# Design review: a minibinder against a CheW-like domain

The target was a CheW-like domain-containing protein from an unclassified member of the Bacteroidota. Its binding site lay along two stretches of strand, which offered backbone groups for hydrogen bonding beside a patch of hydrophobic side chains.

Target sequence: MSNQNCTLLCFFLADRRFAIPLTNVESVIRAVAVSSVPDANEFFHGVFDFHGEIMPVLNLRKRFGLPSKPIEINDRFIIVSSNVGMFAMVVDEVEEIRKPPEEDISCVDVSLSSPDRSNDLKKLPFLSNEDGVIAIYDVKILLNSEIELQLKQIFETQNKASI

Starting design, a helical minibinder of 73 residues: SIEDLIYAFMTALAKVDEKRIKELIQEFKDKGFKDLAERAMKHANELIKMGYFDQKILNKILEILDEVLERAN

Folding the sequences together gives this model.
Amino acid sequence: MSNQNCTLLCFFLADRRFAIPLTNVESVIRAVAVSSVPDANEFFHGVFDFHGEIMPVLNLRKRFGLPSKPIEINDRFIIVSSNVGMFAMVVDEVEEIRKPPEEDISCVDVSLSSPDRSNDLKKLPFLSNEDGVIAIYDVKILLNSEIELQLKQIFETQNKASI
Amino acid sequence: SIEDLIYAFMTALAKVDEKRIKELIQEFKDKGFKDLAERAMKHANELIKMGYFDQKILNKILEILDEVLERAN
């Protein structure tokens, strides 16, 4: 699927700017308390109940190799949809919604997994203009195989625990 | 520009900034879009009452903002 020129939700994380296509975004909420999940890997803070649905909380700082910090009251959760379910990302601040000109968007081939047999080079679109460079992270780019597996396990465990 | 106003409004919705939402609705009215601004405010009030940004409500507002952009062009 080719990257679409679309509206972006821009946000801050660890003094850096990032963007995600607005079409991936279900909701933006204030940070809430998160319950730990046994055996969850380092990419997750835990889960919370959002209107009766389990919402896994991705540690986006770990995903990007940024310094860790605990979730703070002024943080925002960006809730996104994916092929494996909905989950939340913790960000420091929502900056703006914008629609950049198509000519300001470029793509770079990026290996998002180790250099072994995972040959899925993903194109990382970025916004480039006089203000700098902002990587655009579609949900599919955010989810590596390890994170997808953990999401599936979290959803399976939570569904069975309700029985 | 009207485009700048549209994206400032969408930003205020994403932040659920009630004061800013109301200020921007008034700017739409002042620019001659009173009917569309009132329709958008109805949906923005749902979002303010809920206390968080929701895509379903945004989609209703986006239809109205598309009409604003069409009339401005």

The binder's first helix laid Tyr7, Met10, Thr11, Ala14 and Lys15 along the target from Glu95 to Lys99. Binder residues Tyr52 to Gln55, running from a loop into the fourth helix, met the target's other stretch, Glu26 to Ile29.

Each step mutated the template, meaning the best design up to that point. All structures and outcomes here were computed by a predictive model, not measured, and real binding may differ.

## 1. Position 58

The first step put phenylalanine in place of Leu58, a fourth-helix residue that only grazed the target's Leu22. The variant ranked far worse than the template and could not be placed on the target with confidence. The rigid ring may have been too bulky for the space beside the interface.

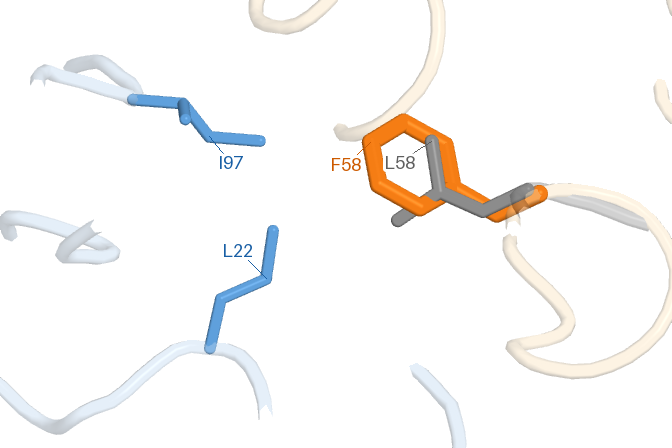
Phenylalanine (orange) in place of the binder's Leu58 (gray), with target residues Leu22 and Ile97 in blue. These views use one predicted model apiece and draw its polar contacts as dashes; only those that persist from model to model count as bonds in the text.

## 2. Position 10

Threonine went in place of Met10, which had rested against the target's Ile97. This came out far behind in the prediction, with no reliable bound arrangement. Threonine is shorter, more polar and less suited to a helix, so it probably could not cover Ile97 as methionine had.

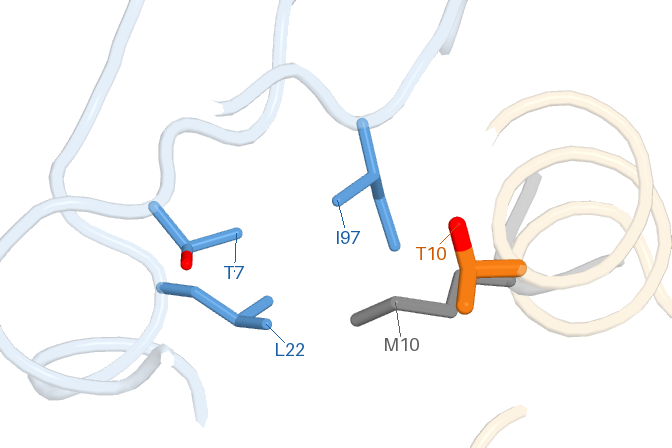
Threonine in place of Met10, near target residues Thr7, Leu22 and Ile97.

## 3. Positions 15 and 54

This step combined alanine in place of Lys15 with phenylalanine in place of Asp54. The lysine had lain against the target's Glu95 and hydrogen-bonded to its backbone, while the aspartate had brushed the target's Glu26 and Ser27.

The pair was predicted to weaken binding greatly, and no convincing complex emerged. Losing the lysine's bond and complementary charge may have hurt, as may a large hydrophobic ring in the loop, but the effects could not be separated.

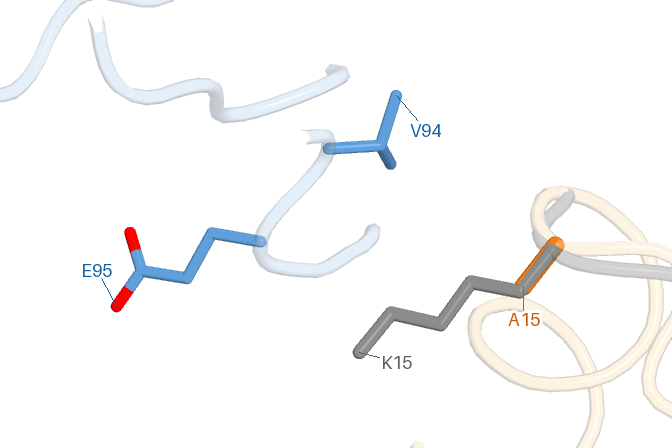
Alanine in place of Lys15, overlaid on the template's pose beside target residues Val94 and Glu95.

## 4. Position 11

Tyrosine was tried in place of Thr11, which had touched the target's Glu96 and hydrogen-bonded to the backbone of Ile97. The design ranked far worse, and its position on the target became uncertain. Tyrosine carries its hydroxyl much farther out, probably too far to make the same bond with the helix seated.

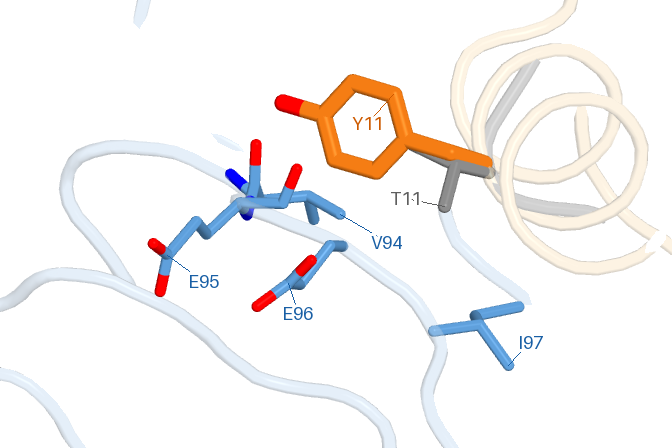
Tyrosine in place of Thr11, overlaid on the template's pose along target residues Val94 to Ile97.

## 5. Positions 14 and 58

Glycine in place of Ala14 came with methionine in place of Leu58. The alanine had sat against the target's Ile97, and the leucine at the fringe of its Leu22.

The variant fell far behind in the prediction and lacked a dependable pose. Glycine removes a packing methyl group and tends to loosen helices, although the methionine could also have contributed.

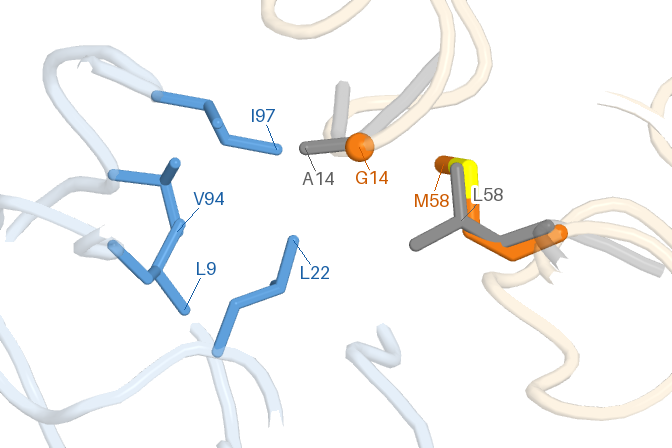
Glycine in place of Ala14 and methionine in place of Leu58, overlaid on the template's pose with target residues Leu9, Leu22, Val94 and Ile97.

## 6. Position 52

Leucine stood in place of Tyr52, whose ring had contacted the target's Ser27, Ile29, Phe50 and His51, with a hydrogen bond to the histidine. Predicted binding weakened sharply, leaving no trustworthy complex to inspect. Leucine has neither a broad aromatic face nor a hydroxyl, which suggested that hydrophobicity alone was insufficient here.

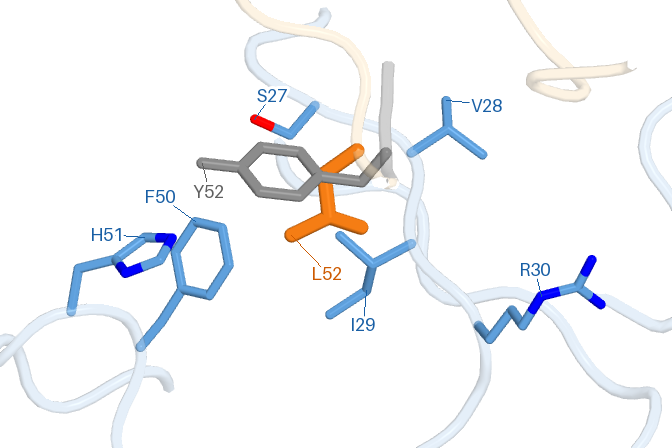
Leucine in place of Tyr52, overlaid on the template's pose near target residues Ser27, Ile29, Phe50 and His51.

## 7. Position 14

Proline was introduced in place of Ala14, the small neighbor of the target's Ile97. It ranked far worse, and the binder found no well-defined seat. Proline lacks the amide hydrogen needed within a helix and likely distorted this contact surface.

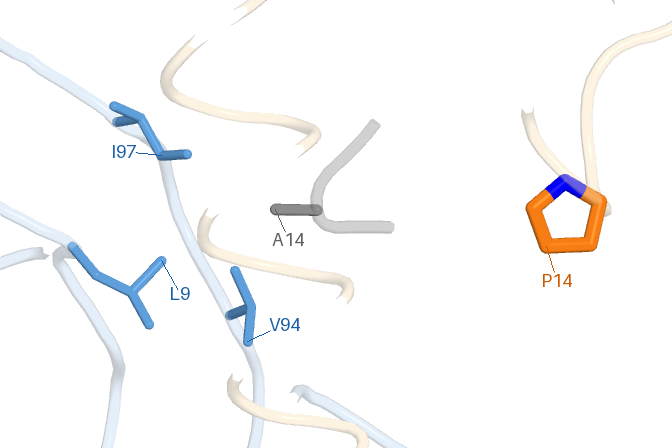
Proline in place of Ala14, overlaid on the template's pose with target residues Leu9, Val94 and Ile97.

## 8. Position 14

Next came lysine in place of Ala14, altering the same contact with the target's Ile97. The prediction put it far behind the template and gave no credible docking. A long, charged side chain was probably hard to accommodate against this hydrophobic part of the target.

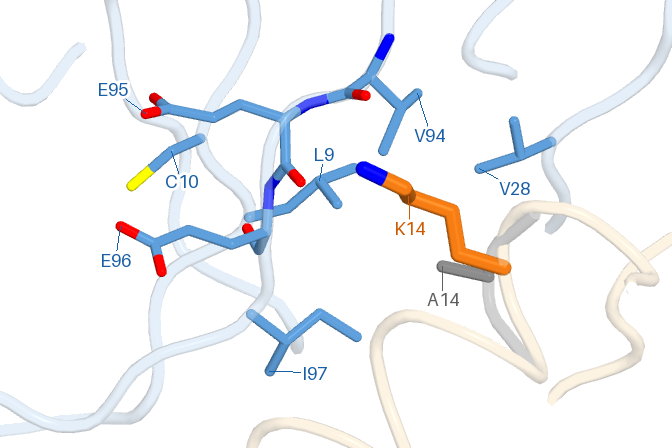
Lysine in place of Ala14, overlaid on the template's pose among target residues including Leu9, Val28, Val94 and Ile97.

## 9. Positions 7 and 14

Arginine in place of Tyr7 was paired with glycine in place of Ala14. The tyrosine had stretched across the target's Ile97, Arg98 and Lys99, sharing Ile97 with the alanine.

Together they were predicted to weaken binding severely, and the complex was left unresolved. Arginine may have been repelled by the target's Arg98 and Lys99, and glycine may have softened the helix. Neither mutation was tested alone.

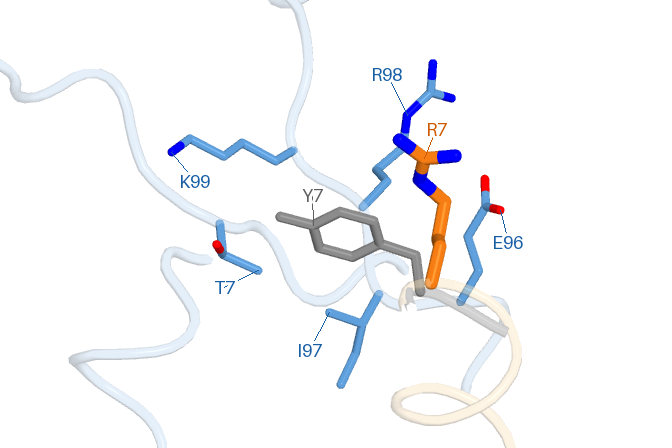
Arginine in place of Tyr7, overlaid on the template's pose near target residues Ile97, Arg98 and Lys99.

## 10. Positions 53 and 54

The loop received histidine in place of Phe53 and serine in place of Asp54. The phenylalanine had contacted the target's Leu22 and Val28 and paired its backbone with that of Val28. The aspartate had only skimmed the target's Glu26 and Ser27.

This variant ranked far worse, with no secure placement. A polar ring may have suited the hydrophobic patch poorly, or serine may have changed the loop's shape.

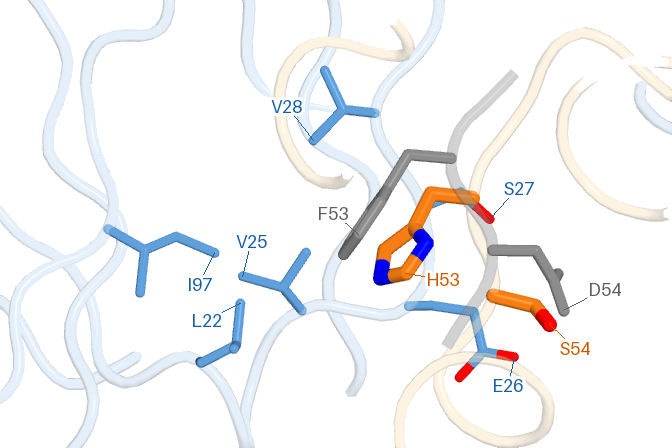
Histidine in place of Phe53 and serine in place of Asp54, near target residues Leu22, Glu26, Ser27 and Val28.

## 11. Position 53

Tyrosine in place of Phe53 added a hydroxyl to the ring that had lain against the target's Leu22 and Val28. The design came out far ahead in the prediction and became the template.

Tyr53 kept the packing and backbone hydrogen bond with Val28, and now leaned on the target's Ser27 instead of Leu22. The slightly larger side chain may have seated the loop better against the strand, though this small shift did not explain so large a gain.

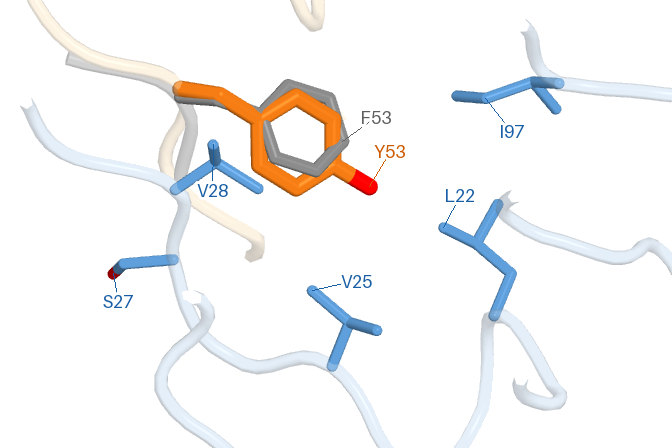
Tyrosine in place of Phe53, with target residues including Leu22, Ser27 and Val28.

## 12. Position 55

Arginine went in place of Gln55, which had rested on the target's Glu26 and shared a backbone hydrogen bond with it. The mutation was predicted to strengthen binding and was carried forward alongside Tyr53.

Arg55 preserved both interactions, and the binder's Asp54 gained a hydrogen bond to the target's Ser27. A positive charge beside the glutamate plausibly helped, as might the neighboring bond.

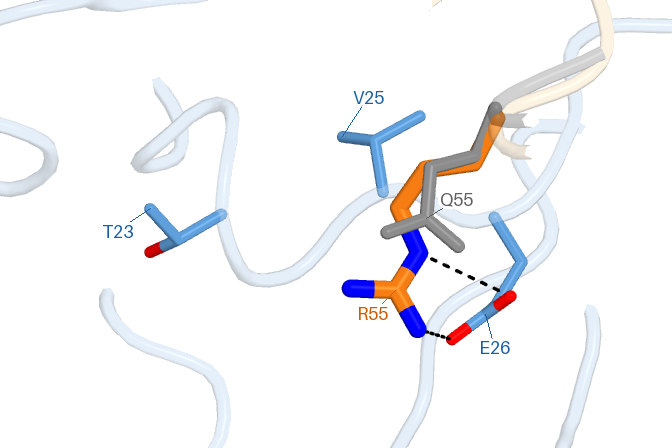
Arginine in place of Gln55, beside target residues Thr23, Val25 and Glu26.

## 13. Position 14

Valine was tried in place of Ala14, whose packing had been limited to the target's Ile97. It ranked about level with the template, which therefore kept alanine.

Valine reached the target's Leu9, Val28 and Val94 as well as Ile97. A compact hydrophobic group apparently fitted here, but the wider contact brought no clear advantage in this design.

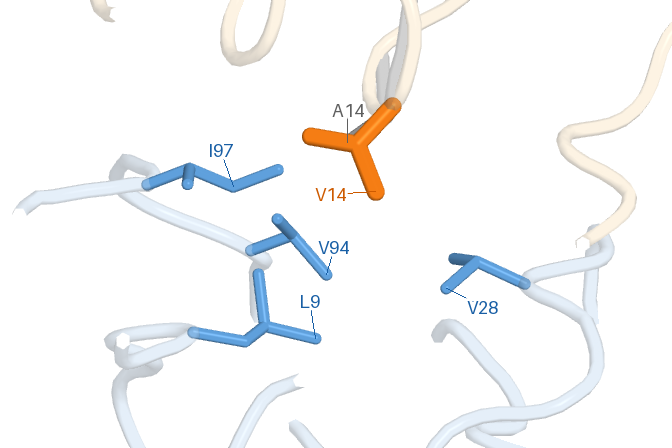
Valine in place of Ala14, among target residues Leu9, Val28, Val94 and Ile97.

## 14. Positions 7 and 54

Isoleucine in place of Tyr7 accompanied asparagine in place of Asp54. In this template, the tyrosine had covered the target's Met1, Ile97, Arg98 and Lys99, and the aspartate had bonded to its Ser27.

The combination ranked far worse. Ile7 retained only Lys99, Asn54 lost the hydrogen bond, and the binder's Ala14 came away from Ile97, although its Tyr53 gained a backbone hydrogen bond with Ser27. Poorer seating of the first helix was a plausible cause, but the loop mutation could have shared the blame.

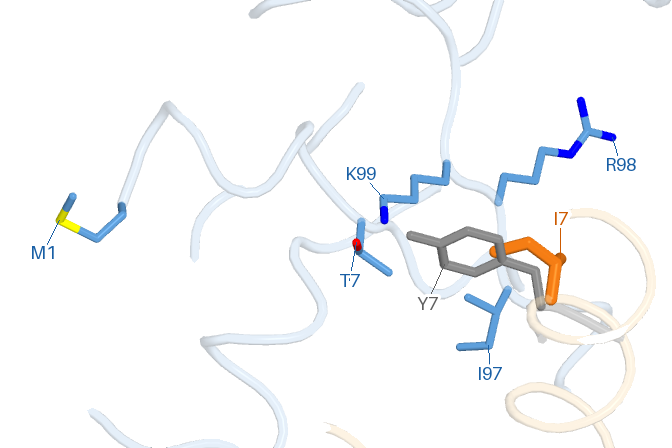
Isoleucine in place of Tyr7, near target residues Met1, Ile97, Arg98 and Lys99.

## 15. Position 7

Glutamate in place of Tyr7 removed the ring spanning the target's Met1 and Ile97 to Lys99. The variant came out behind in the prediction.

Glu7 touched Arg98 and hydrogen-bonded to the backbone of Lys99, but no longer covered Met1 or Ile97. Elsewhere, the binder's Leu58 settled against the target's Leu22, and Asp54 lost its bond to the target's Ser27. Complementary charge seemingly could not make up for the aromatic packing.

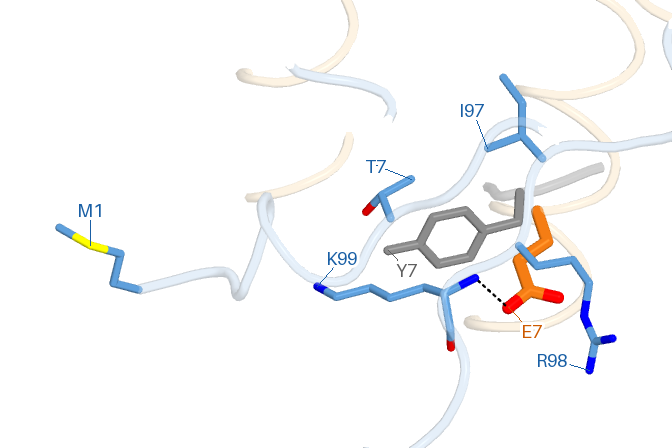
Glutamate in place of Tyr7, near target residues Met1, Ile97, Arg98 and Lys99.

## 16. Positions 7 and 55

Asparagine went in place of both Tyr7, which had covered the target's Met1 and Ile97 to Lys99, and Arg55, the partner of its Glu26. Binding was predicted to weaken greatly, and no reliable pose remained. The short, neutral side chains may have cost packing on one stretch and charge attraction on the other, in unknown proportions.

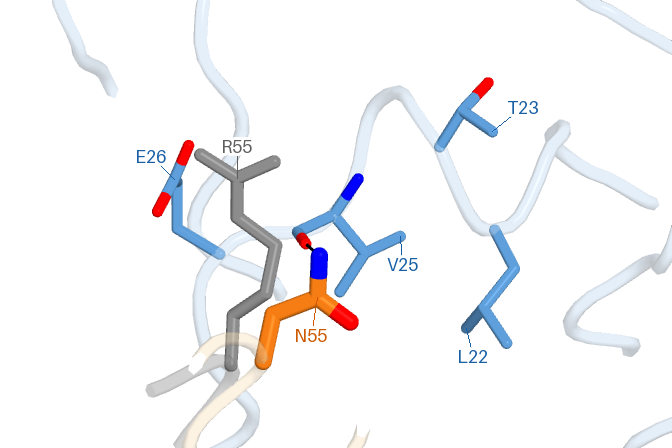
Asparagine in place of Arg55, beside target residues Leu22, Thr23, Val25 and Glu26.

## 17. Positions 14 and 53

Valine in place of Ala14 was combined with phenylalanine in place of Tyr53. The alanine had touched the target's Ile97, and the tyrosine its Ser27 and Val28. The pair ranked better and became the template.

Val14 contacted the target's Leu9, Val28 and Ile97, while Phe53 kept the tyrosine's packing partners and backbone bond. Valine with Tyr53 had only drawn level in step 13, so phenylalanine appeared preferable once valine was present. Both positions touched Val28, and a larger residue at one may have favored a smaller one at the other.

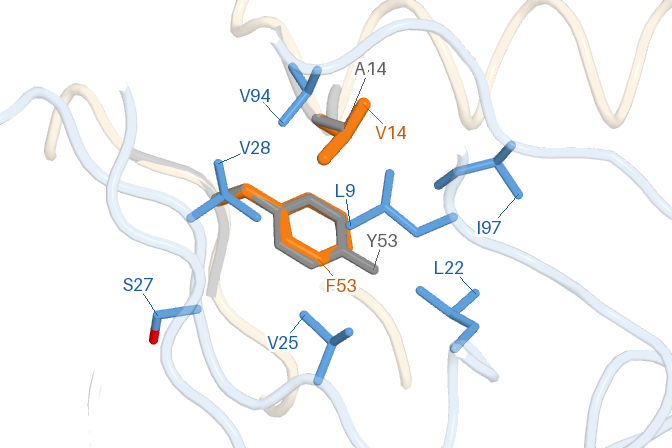
Valine in place of Ala14 and phenylalanine in place of Tyr53, with target residues including Leu9, Ser27, Val28 and Ile97.

## The resulting design

The best design came from step 17 and ranked far better than the start, with a confidently predicted interface. It carried valine in place of Ala14 and arginine in place of Gln55, position 53 having returned to phenylalanine.

Final sequence: SIEDLIYAFMTALVKVDEKRIKELIQEFKDKGFKDLAERAMKHANELIKMGYFDRKILNKILEILDEVLERAN

In this complex, Arg55 also lay against the target's Thr23 and hydrogen-bonded to the backbones of Leu22 and Val25. Farther along the binder's fourth helix, Leu58 met the target's Leu22, and Asp66 bonded to the backbone of its Met1.

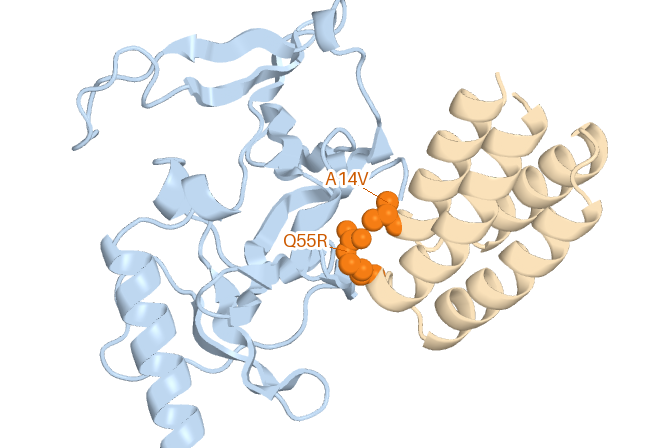
The whole final complex, with the target pale blue, the binder pale orange and the side chains that differ from the start as orange spheres.

## What the target wanted from a binder

Around the target's Ile97, the predictions favored a helix with an aromatic Tyr7, a long hydrophobic Met10, a short hydrogen-bonding Thr11, and alanine or valine at position 14. Lys15 engaged the target's Glu95, though its contribution was never isolated.

Along the target's Glu26 to Ile29, they favored tyrosine at binder position 52, phenylalanine or tyrosine at 53, and a positively charged arginine at 55, with the backbones of 53 and 55 bonded to the strand. Positions 14 and 53 seemed best chosen together: tyrosine ranked better alongside alanine, and phenylalanine alongside valine.

The predictions argued against proline or lysine at 14, bulky rings at 11 or 58, threonine at 10, and giving up the rings at 7 or 52. Glycine at 14, histidine at 53 and replacements for Asp54 appeared only in pairs that fell far behind, so the case against each was less certain.